Target, an archease domain-containing protein from Candidatus Kaiserbacteria: MSYSFHEHTADVRMHVESKSFPALFRQSLLGVFEFLRPIALPPKVEHTIDVRSPDSSALLVDFLNEALSQALANKETYDSVQFLSLHSGALRAKLRGHRISSFGEDIKAITYHEAKVQQDEKGVWHAHIVFDI

Starting binder, a nanobody (VHH): QVQLQESGGGSVQAGGSLKLSCAASGRTLSDYSVGWFRQAPGQDREFVATILLFNILIYADSVKGRFTISRDNAKNTGYLQMNSLKPEDTAVYYCAATDPLRGRAEDPKYYWGQGTQVTVSS

Predicted structure:
């Protein structure tokens, strides 16, 4: 018996709530890498990334795709992030994590489709992100 | 190893609501991502929703806005609130748990419950 998030479909939707804009990005990153179900190895890794985008929704998508691209290229997972700078249209961050032997799930892309970053009237931040899997 | 037992299934009319529970034993559920899958007759098991270790929620597109996943770590139980039910939601619903941070290649991807039947009539 073989199971996955979507054996026969292409999309899932992630929803993140947080009290701050940086925490929204941090929790979104953690959601992506937890979804991938990495088999981590002891060696630690760190990468610095820079991302610029037209708005906060695009910035989150671009951030997650850059992290995903780095992870796939280097066979790594990320479990923490330190923002050196973070604004509505740009960020510089250090990604930290571990080498991996494999991922248990696959993400083809973090999509712009219906991507939304917003702060509600109670000051809570929300992100809605669709994965193409 | 974690053991899971679903409850709360049954028959309802279209538009109705049900709340499924997934009671865990043997291990603390807070160490696991908890998910729900469903299987209709003659179909493969389909992802419905998951709640990750940091309470990040992921839903299949087909249940967006109608289903809500949650957990109560004090009761060692996960939940799936199903509203605005449709006949297409008729299936056996399975609770699943996975340890996304400590998984080994030889471990099963998921630890499964036995399933609970949900039947939605028009």
């Amino acid at each position: 018996m073989s199971y996955s998030f979507h054996e026969h479909t292409a999309d899932v939707r992630m929803h993140v709530e947080s009290k701050s804009f940086p925490a929204l990005f941090r929790q979104s990153l953690l959601g992506v890498f937890e979804f991938l179900r990495p088999i981590a190895l002891p060696p630690k890794v760190e990468h610095t990334i820079d991302v610029r985008s037209p708005d906060s929704s695009a910035l989150l998508v671009d951030f997650l795709n850059e992290a995903l691209s780095q992870a796939l290229a280097n066979k790594e997972t990320y479990d923490s992030v330190q923002f050196l700078s973070l604004h509505s249209g740009a960020l510089r961050a250090k990604l930290r994590g571990h080498r991996i032997s494999s991922f248990g799930e696959d993400i083809k892309a973090i999509t712009y489709h219906e991507a939304k970053v917003q702060q509600d009237e109670k000051g809570v931040w929300h992100a809605h992100i669709v994965f193409d899997i | 190893q974690v053991q899971l037992q679903e409850s709360g299934g049954g028959s309802v009319q279209a538009g109705g609501s049900l709340k499924l529970s997934c009671a865990a034993s043997g291990r603390t559920l807070s160490d696991y991502s908890v998910g729900w899958f469903r299987q209709a007759p003659g179909q493969d098991r389909e992802f419905v929703a998951t709640i990750l270790l940091f309470n990040i929620l992921i839903y299949a597109d087909s249940v967006k806005g109608r289903f809500t996943i949650s957990r109560d770590n004090a009761k060692n139980t996960g939940y799936l609130q199903m509203n605005s039910l449709k006949p297409e939601d008729t299936a056996v619903y399975y609770c699943a748990a996975t340890d996304p941070l400590r998984g080994r290649a030889e471990d099963p991807k998921y630890y499964w419950g036995q399933g609970t039947q949900v039947t939605v009539s028009s």

The site centers on a target strand, D11 to S18, and a neighboring helix carrying Q27, L30, G31, E34 and F35, followed by a loop. The binder's CDR2 pairs with the strand through the backbones of L57 and Y59, while its L52, F54, I56 and I58 cover the largely nonpolar surface of strand and helix. Numbering is sequential along each chain and follows no antibody scheme. All structures and binding effects described here are computed, and none is measured.

The first variant, L52K/I56V/R104Q, is computed to be strongly unfavorable against the starting design. Binder L52 originally lies against target G31 and E34, and binder I56 bridges strand and helix, but the variant has no reliable placement. Burying a lysine charge while trimming a hydrophobic neighbor may be responsible, though the edits cannot be separated.

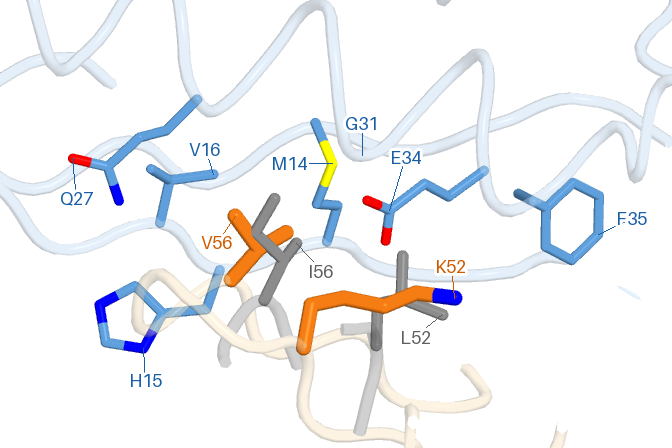
Binder edits I56V and L52K, with old side chains gray, new ones orange, and target residues including M14, G31 and E34 blue. Throughout, dashed lines are the polar contacts of just the one model drawn; only those that persist from model to model count as bonds in the text.

S33N/L57T/I58R is computed to be unfavorable, and its position on the target is uncertain. Before the edits, binder S33 hydrogen-bonds to target E34, and binder I58 sits among target V12, M14 and F35. Arginine seems a poor match for that greasy patch, although either other edit could contribute.

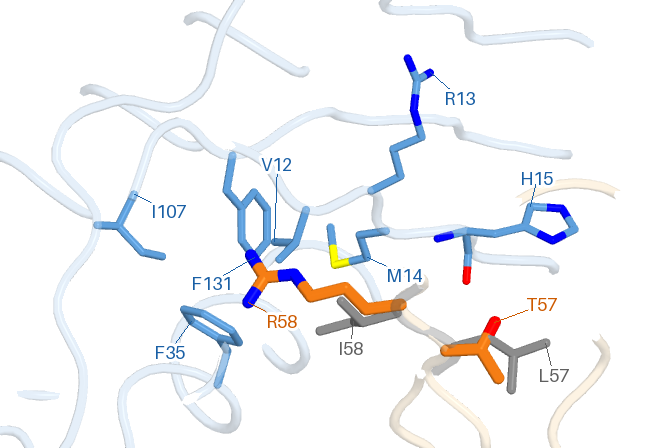
I58R and L57T laid onto the earlier pose, near target V12, M14, H15 and F35.

For I58Y/Y110G, the computed effect is strongly unfavorable. No dependable bound arrangement emerges. Tyrosine may be too bulky or polar for the space that binder I58 fills, and glycine removes the ring that binder Y110 rests against target Y3.

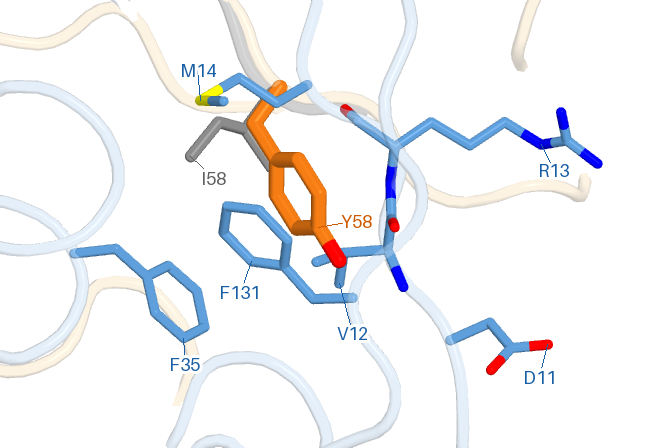
I58Y laid onto the earlier pose, near target V12, M14 and F35.

L57F is computed to be strongly favorable and becomes the working design. The residue keeps its backbone hydrogen bond to target H15 and now also lies against target H15 and E17, plausibly because a flat ring covers these strand side chains better than leucine. New backbone bonds join binder N55 to target E17, binder D61 to target D11, and binder R104 to target A40. The longer strand pairing appears to outweigh the helix contacts lost by binder S33 and F54.

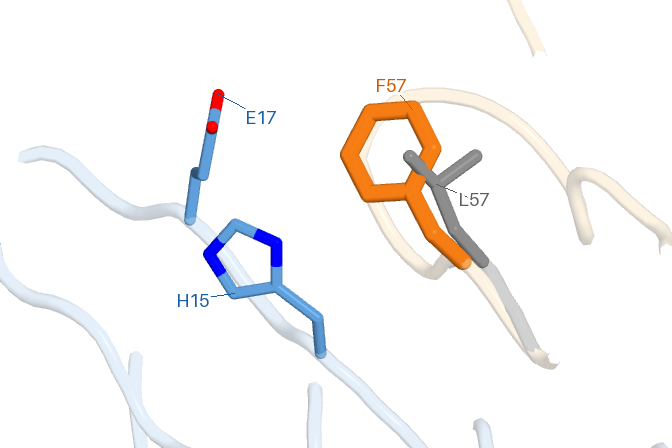
L57F beside target H15 and E17.

N55K/R104Y is computed to be unfavorable. Binder K55 meets target E17 just as asparagine does, while binder position 104 trades its backbone bond to target A40 for contact with target L41 and P42. That trade, or the loss of framework contacts with target M1, Y3 and F5, may account for the decline.

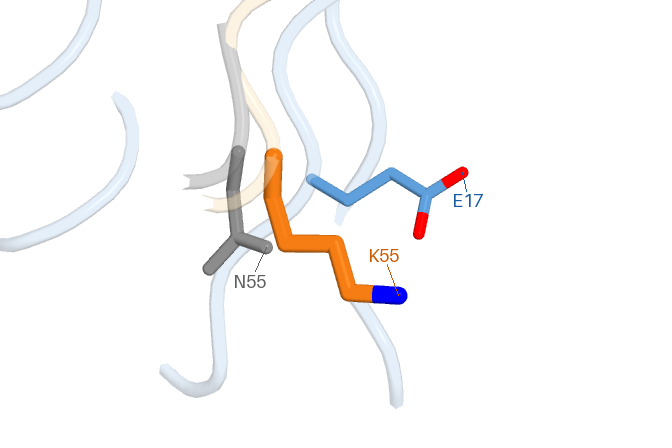
N55K beside target E17.

The variant Y59V/P108A/Y110F comes out unfavorable in computation. Binder V59 keeps the backbone bond to target R13, and binder A108, like proline, only grazes target R37. Binder F110 touches target Y3 and R37 but loses the tyrosine's hydrogen bond to R37. The missing hydroxyl and the smaller residue at 59 are both possible causes.

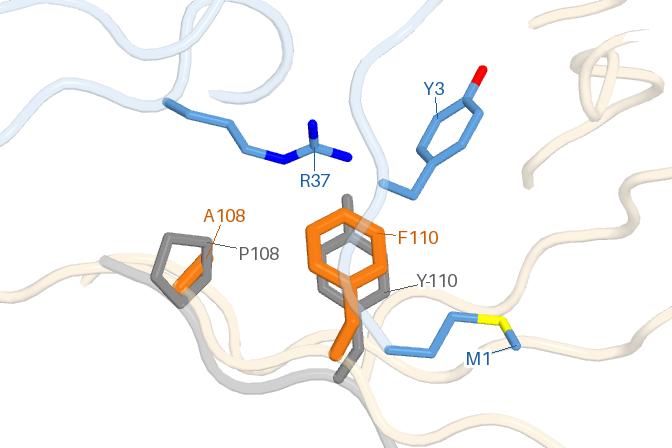
Y110F and P108A near target M1, Y3 and R37.

Y59I on its own is computed to be unfavorable. The backbone bond to target R13 survives, but the binder framework loses contacts with target M1, Y3 and F5. The tyrosine may help seat the binder indirectly, since its own contact does not explain the difference.

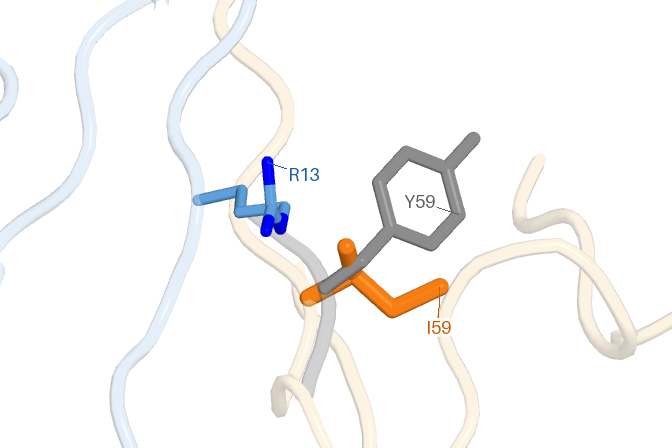
Y59I beside target R13.

With I58A/P108S, the computed result is strongly unfavorable. Binder A58 reaches target F5 and V12 but no longer M14 or F35, while binder position 108 stays marginal. The whole binder shifts, and its N55 loses the backbone bond to target E17. Alanine probably leaves the hydrophobic patch underfilled, though the edit is not tested alone.

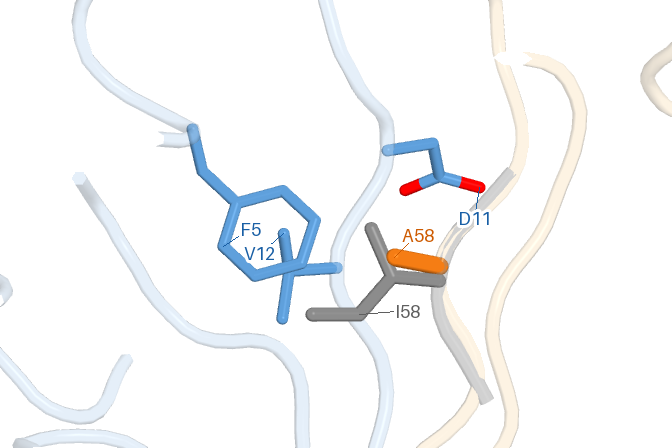
I58A near target F5, D11 and V12, with the old binder laid onto the new pose.

A105Y is computed to be roughly neutral and is not kept. Alanine skims target I39 and A40, whereas tyrosine makes fuller contact with A40. Losses elsewhere, including binder F47 against target V12, may cancel any gain.

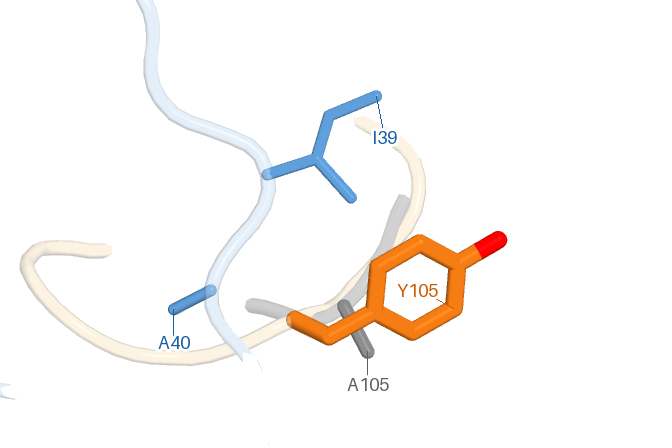
A105Y beside target I39 and A40.

L52T/Y59V/E106D is computed to be strongly unfavorable, with no trustworthy pose to inspect. In the working design, binder L52 covers target G31, binder Y59 pairs with target R13, and binder E106 hardly reaches target I39. A shorter, polar residue at 52 and the loss of tyrosine at 59 could both contribute.

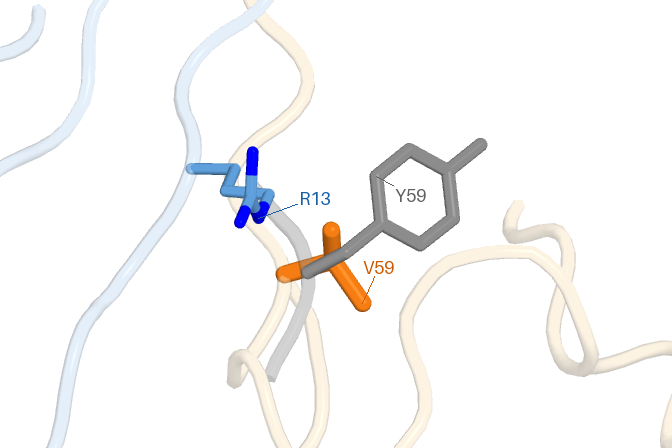
Y59V beside target R13.

I56V/P108Y is computed to be favorable, and both edits join L57F in the working design. Binder V56 gives up target L30 but holds M14, V16, Q27 and G31. Binder Y108 leans on target R37, which proline scarcely reaches, and an aromatic ring is a good partner for arginine's flat guanidinium group. Binder S33 and L53 also gain hydrogen bonds to target E34, while binder R104 loses its bond to target A40. Neither edit can be credited alone.

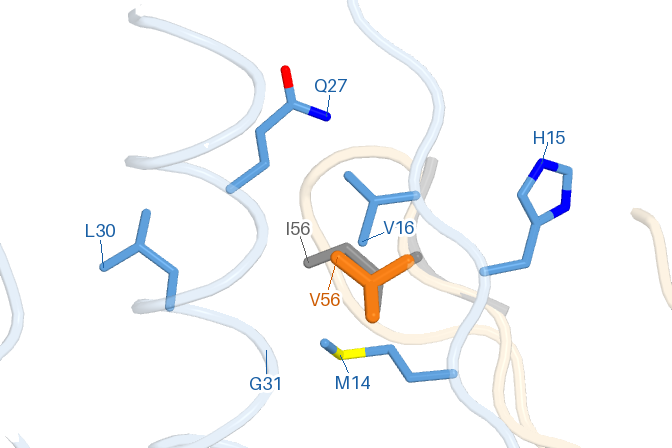
I56V among target M14, V16, Q27, L30 and G31.

The computed effect of L52P/N55S is strongly unfavorable. Binder S55 preserves the backbone bond to target E17, but binder P52 leaves target G31 and retains only E34. Framework contacts with target Y3 also disappear. Proline may distort CDR2 as well as covering less of the helix.

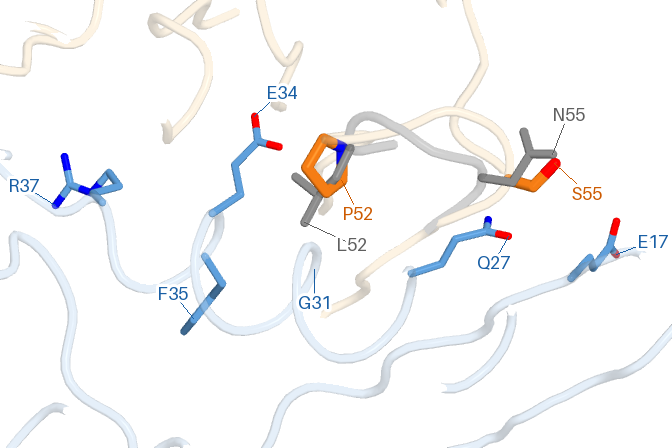
N55S and L52P near target E17, G31 and E34.

E106G is computed to be favorable and is carried forward. The glutamate has no consistent partner on the target, and glycine only brushes target I39. Binder F47 and W112 even lose contacts near the target's N-terminus, so contacts do not explain the gain. Glycine may let CDR3 adopt a more comfortable shape.

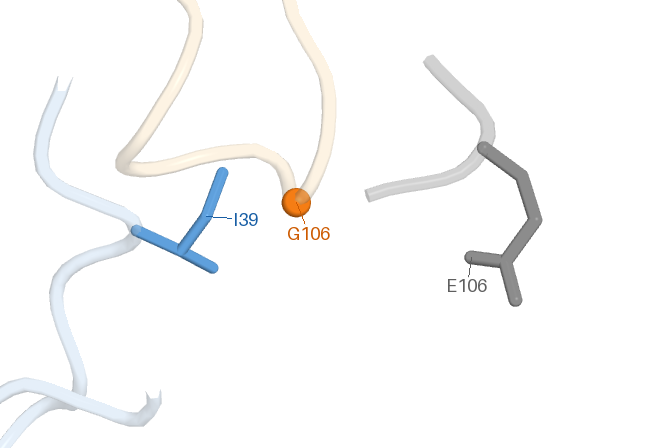
E106G near target I39, with the old binder laid onto the new pose.

L52V is computed to be unfavorable. Valine still meets target E34 but falls short of G31, and binder F54 loses its backbone hydrogen bond to target Q27. Glycine leaves a hollow on a helix surface, which the longer leucine seems to fill better in this background.

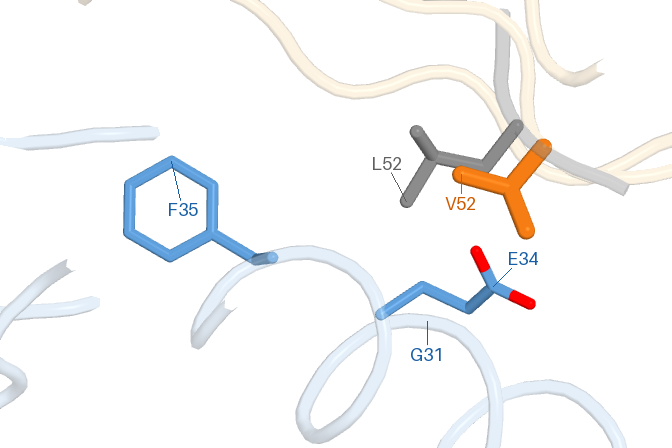
L52V beside target G31, E34 and F35.

For V56I/G106M, the computed outcome is strongly unfavorable. Binder I56 regains target L30, binder M106 remains at the fringe of target I39, and binder P100 loses target E34. These modest changes hardly explain so large a drop. Losing glycine's backbone freedom is one possibility.

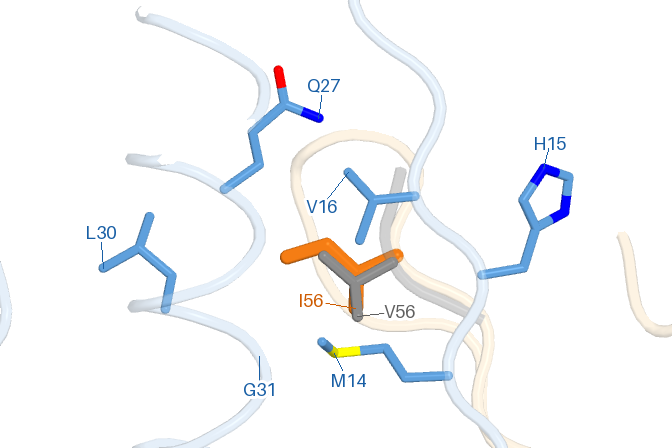
V56I among target M14, V16, Q27, L30 and G31.

F57T/Y108G is computed to be strongly unfavorable. Binder T57 keeps the backbone bond to target H15 but no longer covers H15 and E17, and binder N55 unpairs from target E17. Binder Y108, which by now lies along target R37, P38 and I39 and hydrogen-bonds to the P38 backbone, gives way to a glycine with only a backbone bond to R37. Both missing rings probably matter.

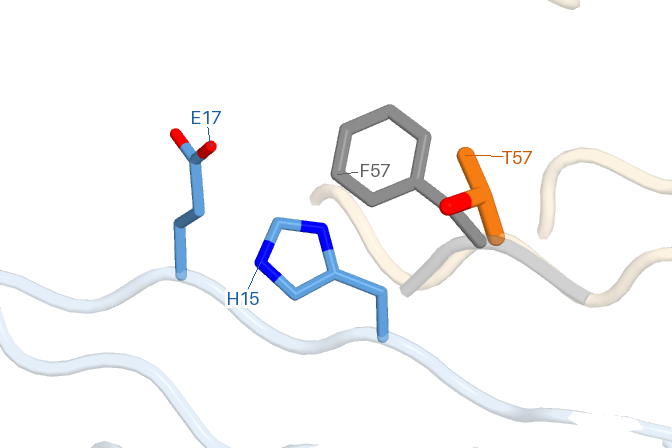
F57T beside target H15 and E17.

L101V proves unfavorable in computation. Neither side chain makes lasting contact with the target, so the effect is presumably indirect, through the shape of CDR3. Neighboring binder P100 loses target E34, and new contacts with target M1, S2 and A40 apparently do not compensate.

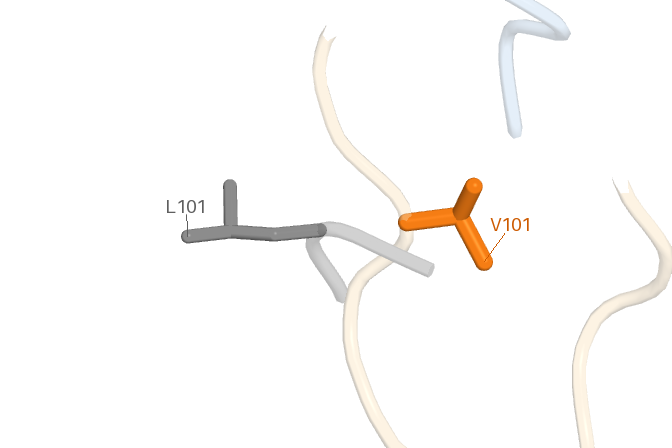
L101V, with no target residue close enough to be drawn.

L52V/V56I/Y110R is computed to be favorable and becomes the working design. Binder V52 leaves target G31 and only grazes E34, while binder I56 exchanges target G31 for L30. Binder I58 takes over target G31 and releases V12, and binder N55 adds hydrogen bonds to target Q27 and the E17 backbone. Binder R110 presses against target R37 more than tyrosine does, despite their like charges. Since L52V alone and V56I with G106M are computed to be unfavorable, the gain may reflect joint repacking of CDR2, the new arginine, or both.

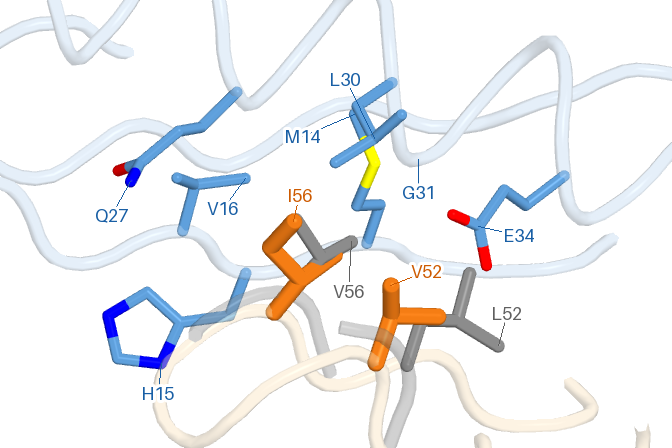
V56I and L52V near target M14, V16, L30, G31 and E34.

This design is the best overall and is computed to be strongly favorable relative to the start. It carries L52V/L57F/E106G/P108Y/Y110R, with position 56 back at isoleucine, and its interface is predicted with confidence.

Final binder: QVQLQESGGGSVQAGGSLKLSCAASGRTLSDYSVGWFRQAPGQDREFVATIVLFNIFIYADSVKGRFTISRDNAKNTGYLQMNSLKPEDTAVYYCAATDPLRGRAGDYKRYWGQGTQVTVSS

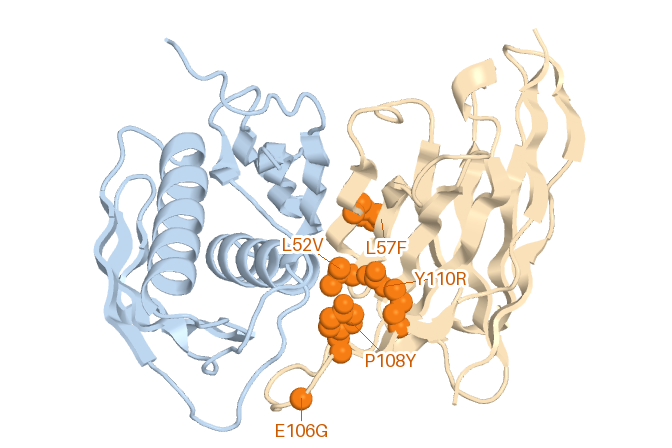
The final complex, with the target pale blue, the binder pale orange, and side chains that differ from the start as orange spheres.

The predictions favor a binder that extends the target's strand, with the backbones of binder N55, F57, Y59 and D61 paired to target E17, H15, R13 and D11. The clearest side-chain preference is phenylalanine at binder 57, over target H15 and E17. Between strand and helix, they favor branched hydrophobic residues: isoleucine or valine at binder 56, isoleucine at 58, and leucine at 52, or valine there when accompanied by I56 and R110. Tyrosine is preferred at binder 59.

Along the target loop from R37 to P42, the favored designs have glycine at binder 106, which ends up backbone-bonded to target A40, and tyrosine at binder 108 against target R37. Polar contacts complete the modelled interface: binder S33 and R102 meet target E34, binder D61 meets target R13, and binder K64 meets target E114, though their individual contributions are untested.

The predictions argue against isoleucine at binder 59 and valine at 101. With less certainty, because the edits come in combinations, they also argue against charged, bulky aromatic or very small residues at binder 58, lysine, threonine or proline at 52, methionine at 106, and removing the rings at 57 and 108.